Scientist: The target is the UPF0342 protein MGAS2096_Spy0691 from Streptococcus pyogenes: MSQEIYDYANQLERAVRALPEYQKVLEVKEAIQADASASELFDEFVAMQEKIQGMMQSGQMPTAEEQTSIQELSQKIEANDQLKAYFEAQQALSVYMSDIERIVFAPLKDLVK

The starting binder is a nanobody: EVQLVESGGGVVQPGRSLRLSCAASGFTVSSFEMHWVRQAPGKGLEWIGWIRQSGTTYYNPSLKSLVTISRDDSTNTLYLQMNSLRAEDTAIYYCARPNELLGPLFLVYWGKGTLVTVSS

The predicted pose of the binder on its target:
């Protein structure tokens, strides 16, 4: 009984990995890793995202100077074909993940407690 | 052109409730993670929470019991419900939208804000 729910979770994990949208993200990510300039820009994005996420977990927001850096980084990424393709593929995948989240959490939203 | 317009602010007594609105134009509000952020006088910006495309909400832990974020897709409007307001909730309240490419945390579109003053 309880093992069955974990079997379904593992099946879902495998199904997500098999999505064409997931495979596209992997393909583009490998191309970025093979290109030194694209990889460096991707690392800059990851560092900024981690910084912002850490700030928001404590209820903080980026300063005006950090907002300027966010805008500049956004422009650099939009000008890089490989990074642009990566984020476009991520957007396609996020639609699936949002739908899955809604389905998985529906029972919890139905509970009073 | 992306625009966000907050409204519903004003002077309110402690202990009361208030609902703020954020009218969005130039995009569909349900297509993005939408955020509420506030700035108390003399303070930095404070993250209130967000609502994801699925409708799932996440909140600043210190505010979780006091606020509710919702949205009405038919009017393309984001809402912030605030309950049991206190003097420290006096702030300018902003809604914000992320960049269309870089995920939910890169907030690049901001409203001009609506002032809430909690005073007896």
């Amino acid at each position: 009984m309880s093992q069955e729910i974990y079997d379904y979770a593992n099946q879902l994990e495998r199904a997500v990995r098999a999505l064409p949208e997931y495979q596209k993200v992997l393909e583009v990510k490998e191309a970025i890793q093979a290109d030194a300039s694209a990889s460096e820009l991707f690392d800059e994005f990851v560092a900024m995202q981690e910084k912002i996420q850490g700030m928001m977990q404590s209820g903080q927001m980026p300063t005006a100077e950090e907002q300027t850096s966010i805008q500049e980084l956004s422009q650099k990424i939009e000008a890089n074909d490989q990074l642009k393709a990566y984020f476009e593929a991520q957007q396609a995948l996020s639609v699936y993940m949002s739908d899955i989240e809604r389905i998985v959490f529906a029972p919890l939203k139905d509970l009073v407690k | 052109e992306v625009q966000l317009v907050e409204s519903g602010g004003g002077v309110v007594q402690p202990g009361r409730s208030l609902r703020l609105s954020c009218a969005a134009s130039g995009f569909t509000v349900s297509s993005f993670e939408m955020h509420w952020v506030r700035q108390a006088p003399g303070k930095g910006l404070e993250w209130i929470g967000w609502i994801r495309q699925s409708g799932t909400t996440y909140y600043n832990p210190s505010l979780k019991s006091l606020v509710t974020i919702s949205r009405d897709d038919s009017t393309n409007t984001l809402y912030l419900q605030m309950n049991s307001l206190r003097a420290e909730d006096t702030a300018i309240y902003y809604c914000a939208r992320p960049n269309e490419l870089l995920g939910p945390l890169f907030l690049v579109y901001w409203g001009k804000g609506t002032l809430v003053t909690v005073s007896s």

Numbering each chain sequentially, without an antibody scheme, how does it sit?

Colleague: Its CDR3 lies against the target's helices, with binder L101, L102, L105 and F106 on a largely hydrophobic surface. Framework residues V37, L45, W47 and W110 gather around M61 in a target loop. All structures and outcomes here are computed, and none has been measured.

Scientist: The first trial changes T to S at position 56 and L to Y at position 105. The threonine grazes target E101; the leucine meets target I52, Q53 and M56. Is affinity expected to increase?

Colleague: Yes, an increase is expected, making this the current lead. The serine has no stable contact, while the tyrosine keeps the leucine's partners and adds target Q49. Binder H35 and L107 gain target M56, and binder N60 gains target G59. The broader ring may help, though neither mutation is isolated.

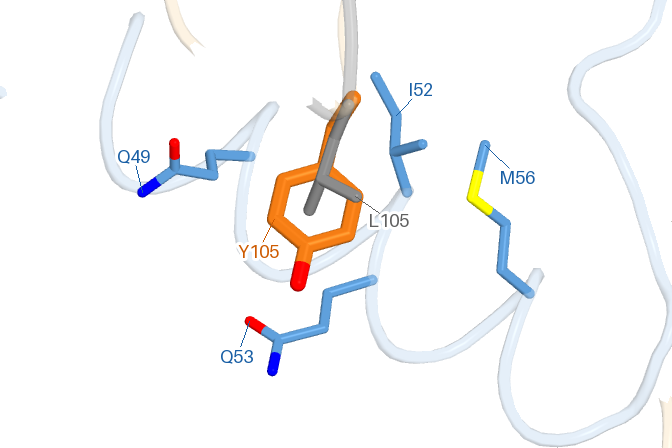
L to Y at position 105 beside target Q49, I52, Q53 and M56, with the old side chain gray, the new orange and target residues blue. Only one of the repeated predictions is pictured each time, with dashes for its possible hydrogen bonds; the text goes by what most predictions agree on, which may be fewer bonds.

Scientist: Binder V108 brushes target Q71 and S74. Does V to I at position 108 gain or lose affinity?

Colleague: Neither, by prediction, so valine stays. Isoleucine rests against target Q71, apparently adding little.

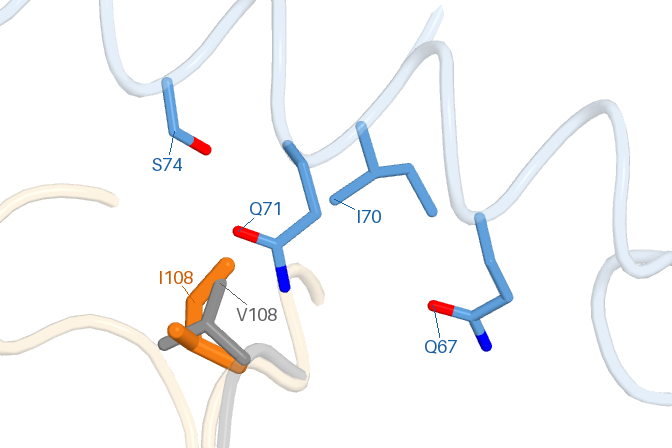
V to I at position 108 near target Q67, I70, Q71 and S74.

Scientist: Binder E100 makes a backbone hydrogen bond to target Q91, and binder L102 contacts target F45, S74, I77 and F87. Would E to D at position 100 with L to W at position 102 be a step backward?

Colleague: Yes, predicted binding worsens greatly. No reliable placement emerges, so contacts cannot explain it. Tryptophan may be too bulky for the leucine's niche.

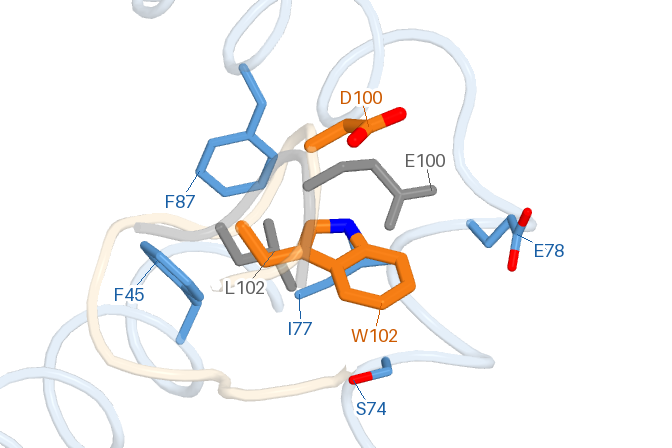
L to W at position 102 and E to D at position 100, with target F45, S74, I77, E78 and F87.

Scientist: Binder L101 touches target K84, F87 and E88; binder Y105 covers target Q49, I52, Q53 and M56. What is the impact of L to W at position 101 with Y to F at position 105?

Colleague: Strongly negative, most likely. The modelled complex is too uncertain to separate the added bulk from the missing hydroxyl.

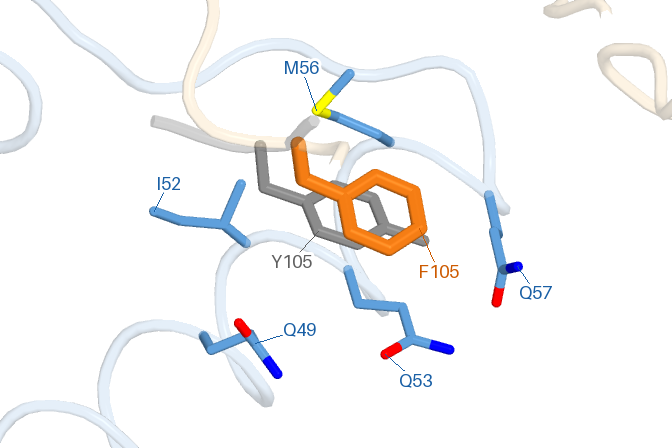
Y to F at position 105 with target Q49, I52, Q53, M56 and Q57.

Scientist: Binder H35 touches target M56, and binder N99 hydrogen-bonds to target E78. How would H to M at position 35 with N to S at position 99 change the interaction?

Colleague: It is predicted to weaken sharply, leaving no trustworthy pose. Serine might be too short to reach the glutamate, but either mutation could be responsible.

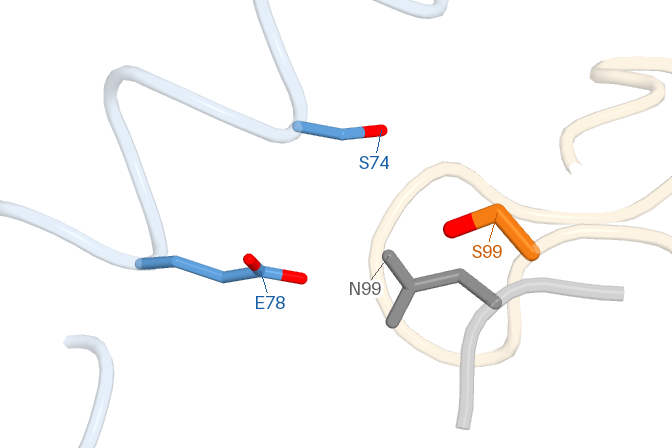
N to S at position 99, overlaid on the earlier design's pose, near target S74 and E78.

Scientist: Binder S56 has no regular partner. Is S to L at position 56 expected to raise affinity?

Colleague: Yes, a rise is expected, and this becomes the current lead. Leucine lies against target E101 and F105. Target E101 also gains a salt bridge from binder R52 and a hydrogen bond from binder S54, although binder L102 loses target F45. The hydrophobic contact plausibly settles CDR2 where its polar groups can pair.

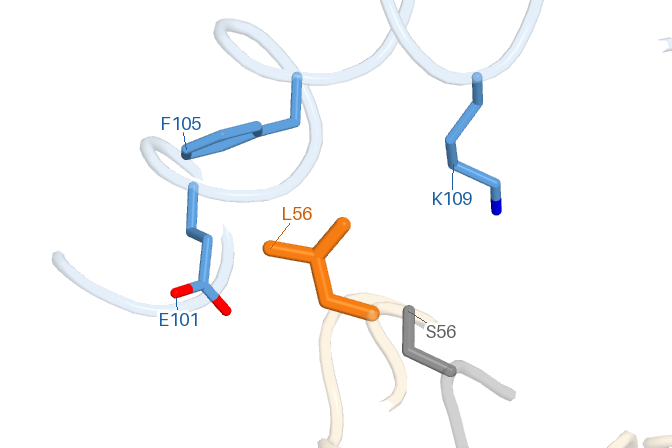
S to L at position 56 beside target E101, F105 and K109.

Scientist: Next come L to D at position 56 and F to E at position 106, replacing that leucine and a ring lodged among target F45, M48, I52, I70 and L73. Is affinity lost or gained?

Colleague: A large loss is predicted. Aspartate finds no lasting contact, and CDR2's bonds to target E101 vanish. The new glutamate retains only target I70 from that cluster and hydrogen-bonds to target S74. Charge repulsion at one site and charge burial at the other probably contribute.

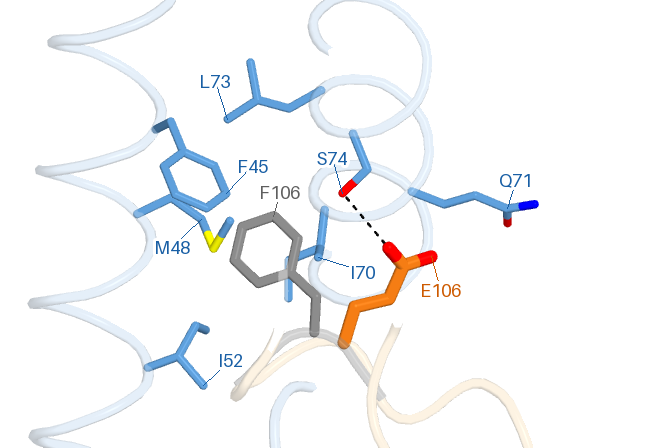
F to E at position 106 among target F45, M48, I52, I70, L73 and S74.

Scientist: Binder N99 bonds to target E78, and binder L101 now meets target F87, E88 and Q91. Would N to Y at position 99 with L to F at position 101 be a setback?

Colleague: Yes, modelled binding is far worse. Tyrosine keeps the hydrogen bond, but phenylalanine touches only target E88, and binder E100 loses its backbone bond to target Q91. The ring at 101 may fit less well than leucine.

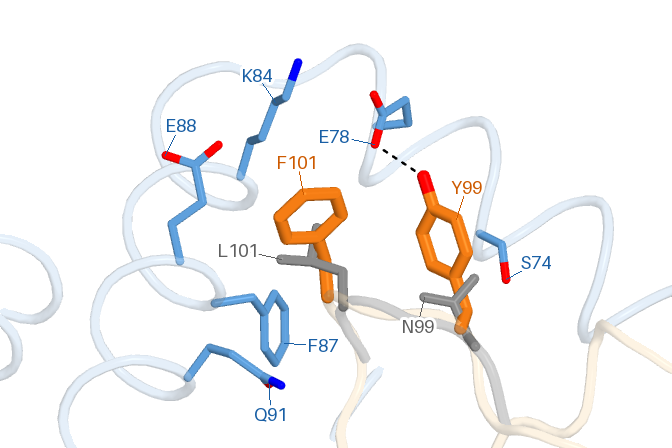
L to F at position 101 and N to Y at position 99, with target E78, F87, E88 and Q91.

Scientist: Binder Y58 has no consistent contact, while Y105 still covers target Q49, I52, Q53 and M56. How would you describe the effect of Y to H at position 58 with Y to F at position 105?

Colleague: Very negative, by prediction. Histidine also lacks a partner, and phenylalanine loses target Q49. That suggests the hydroxyl at 105 matters, without proving it.

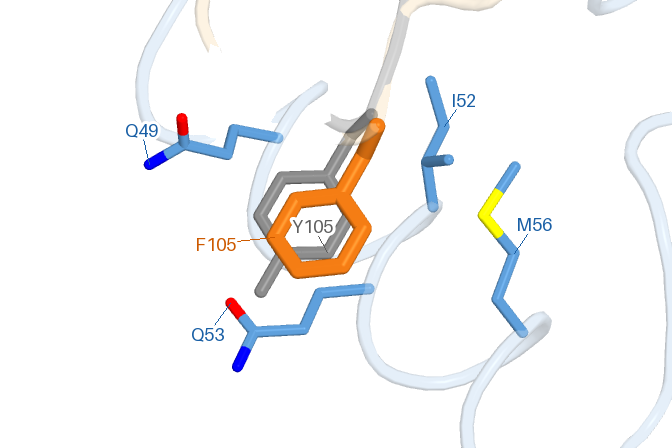
Y to F at position 105 beside target Q49, I52, Q53 and M56.

Scientist: Binder S54 hydrogen-bonds to target E101 and touches target R102. How would S to K at position 54 change the interaction?

Colleague: It is expected to weaken it. Lysine holds no contact, and binder R52 and L56 lose theirs, despite some gains in CDR3. A small side chain seems to fit here better than a long positive one, even near a glutamate.

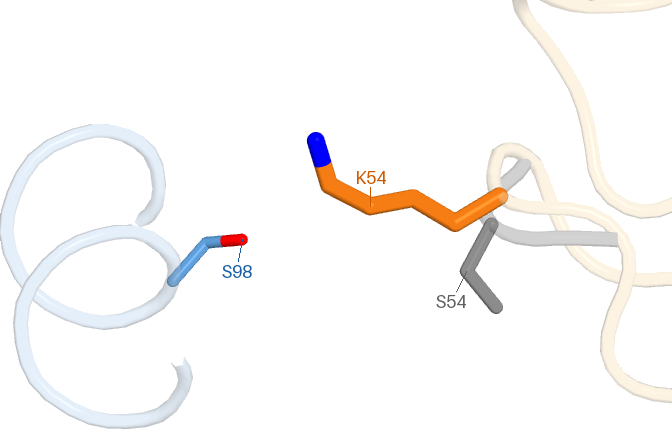
S to K at position 54 near target S98, with the old binder overlaid on the new pose.

Scientist: Binder L56 rests on target E101 and F105. Should L to R at position 56 increase affinity?

Colleague: No; a decrease is expected. Arginine touches the same residues, so contacts alone don't explain it. Leucine may simply be easier to bury there.

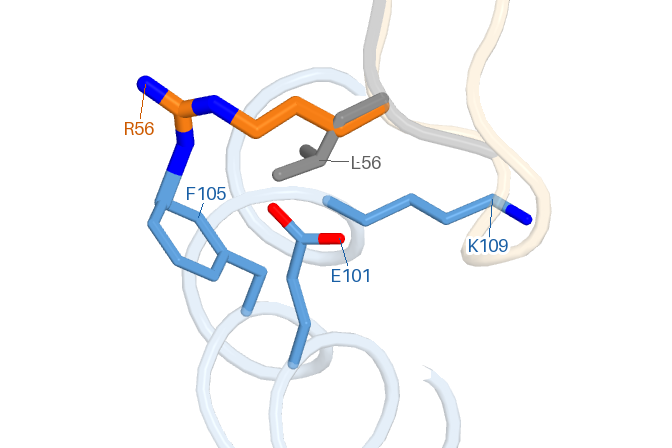
L to R at position 56 beside target E101, F105 and K109.

Scientist: Binder Q53 skims target S98, and binder N99 bonds to target E78. Does Q to R at position 53 with N to H at position 99 lose or gain affinity?

Colleague: It gains predicted affinity and becomes the current lead. Arginine lies along target S94 and S98, hydrogen-bonding to the former. Histidine keeps the bond to target E78 and adds packing there. Together these apparently outweigh binder E100 losing its backbone bond to target Q91.

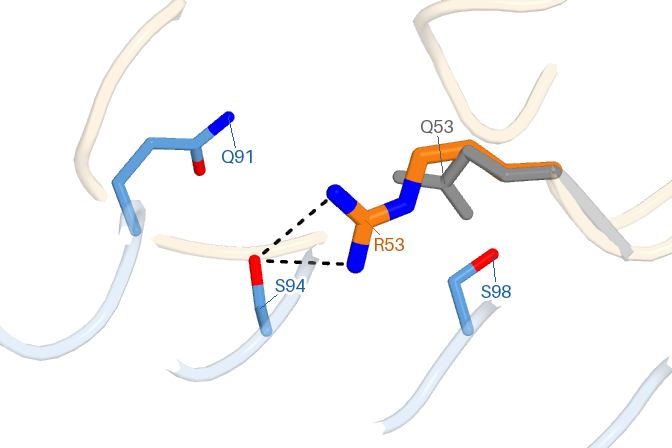
Q to R at position 53 near target Q91, S94 and S98.

Scientist: Binder L102 contacts target S74, I77 and F87, and binder Y105 now hydrogen-bonds to target Q53 within its usual patch. Would L to M at position 102 with Y to N at position 105 be a step backward?

Colleague: Yes, computed binding worsens greatly. Methionine trades target F87 for F45. Asparagine reaches only target M56, which binder H35 and L107 no longer touch. Losing the ring's broad coverage is a plausible cause.

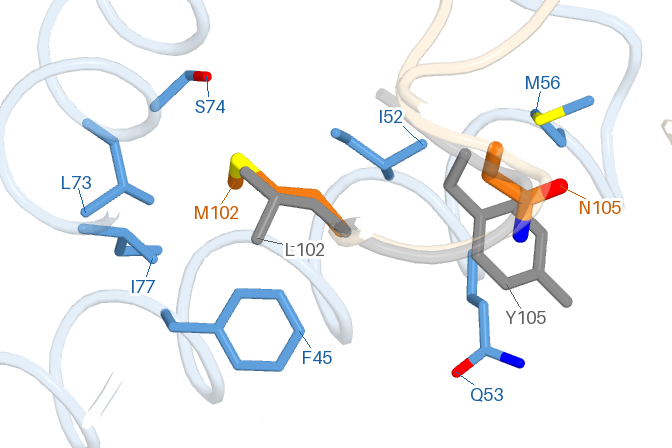
L to M at position 102 and Y to N at position 105, with target F45, I52, Q53, M56, S74 and I77.

Scientist: What about Y to P at position 105 with F to M at position 106? They replace that same tyrosine and the ring touching target F45, M48, Q49, I52, I70 and L73.

Colleague: The predicted impact is strongly negative. Proline loses target Q49 and the bond to target Q53, while methionine misses target L73. Binder H35, N60 and L107 also lose contacts. The smaller side chains may underfill the site, and proline may distort the loop.

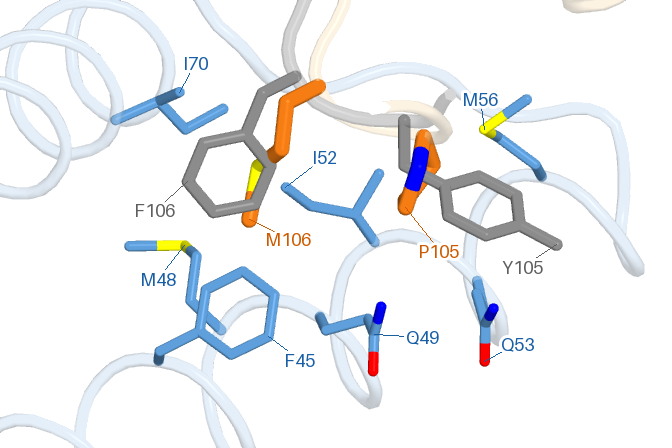
F to M at position 106 and Y to P at position 105, with target F45, M48, Q49, I52, Q53, M56 and I70.

Scientist: Binder Y58 remains without a steady partner. How would Y to D at position 58 change the interaction?

Colleague: No change is predicted, and tyrosine stays. Aspartate is equally unengaged, which probably explains the tolerance.

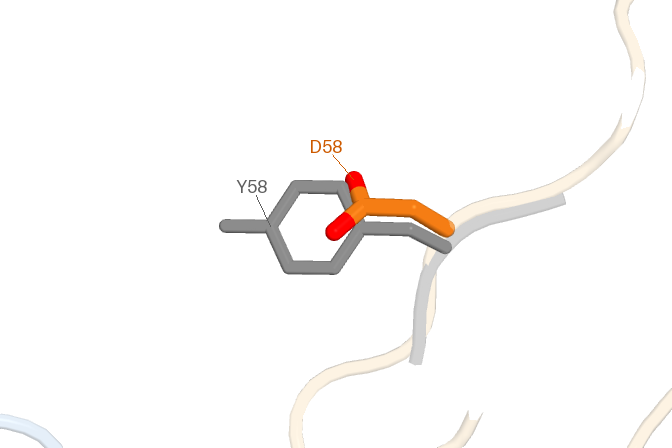
Y to D at position 58, with no target residue close enough to draw.

Scientist: Binder R53 engages target S94 and S98, and binder Y105 spans target Q49, I52, Q53 and M56. Is R to H at position 53 with Y to L at position 105 expected to increase affinity?

Colleague: No; a large decrease is expected. Histidine keeps only target S98, and leucine only target Q53 and M56. Each position loses a hydrogen bond and some packing, so both may contribute.

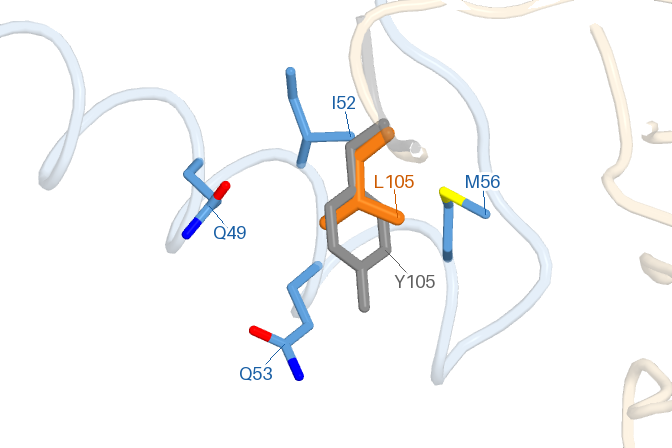
Y to L at position 105 beside target Q49, I52, Q53 and M56.

Scientist: Binder V108 now has no persistent contact. Does V to E at position 108 gain or lose affinity?

Colleague: Neither is predicted, so valine stays. Glutamate brings like charge toward target E78, perhaps softened by water. Binder R53 gains a bond to the backbone of target S94, while binder L107 loses target M56.

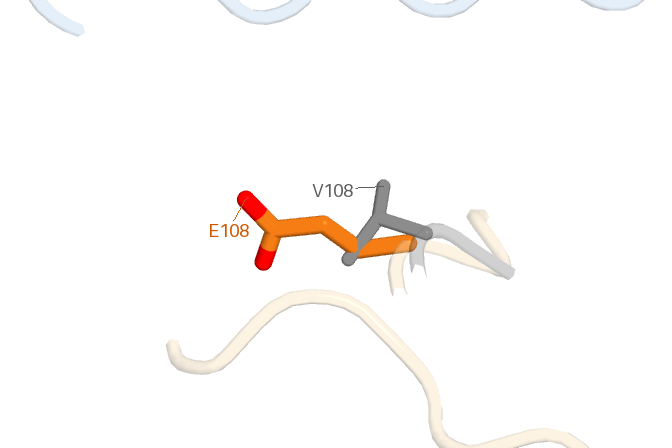
V to E at position 108, with no target residue close enough to draw.

Scientist: Which design ranks best overall?

Colleague: The one carrying R53, L56, H99 and Y105, predicted to bind far better than the start, with a confidently modelled interface: EVQLVESGGGVVQPGRSLRLSCAASGFTVSSFEMHWVRQAPGKGLEWIGWIRRSGLTYYNPSLKSLVTISRDDSTNTLYLQMNSLRAEDTAIYYCARPHELLGPYFLVYWGKGTLVTVSS

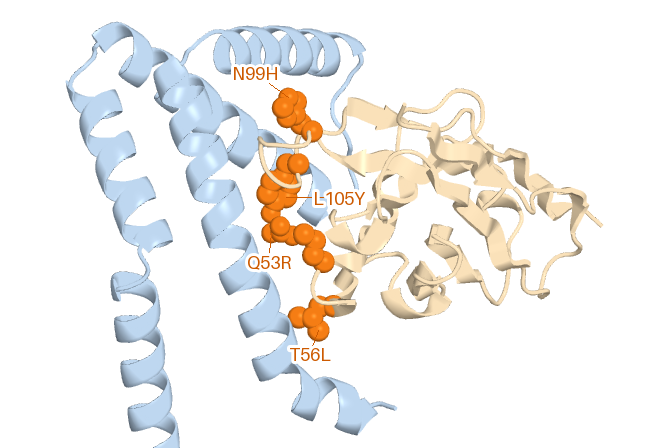
The whole final complex, target pale blue and binder pale orange, with side chains that differ from the start as orange spheres.

Scientist: What does this target want from a binder?

Colleague: The predictions favor a hydrophobic CDR3 core: leucines at 101 and 102 against target F87, phenylalanine at 106 in the cluster around target F45 and I52, and tyrosine at 105 supplying both a ring and a hydrogen bond. The framework cradles target M61, and binder H99 pairs with target E78.

In CDR2, they favor arginine at 53 along target S94 and S98, leucine at 56 against target F105, and arginine at 52 with a small serine at 54 holding target E101. Binder positions 58 and 108 tolerate the single mutations tried. The predictions disfavor long, positively charged side chains at 54 or 56. From paired mutations, and so less certainly, they also disfavor aspartate at 56, bulky rings at 101 or 102, and replacing either aromatic at 105 or 106.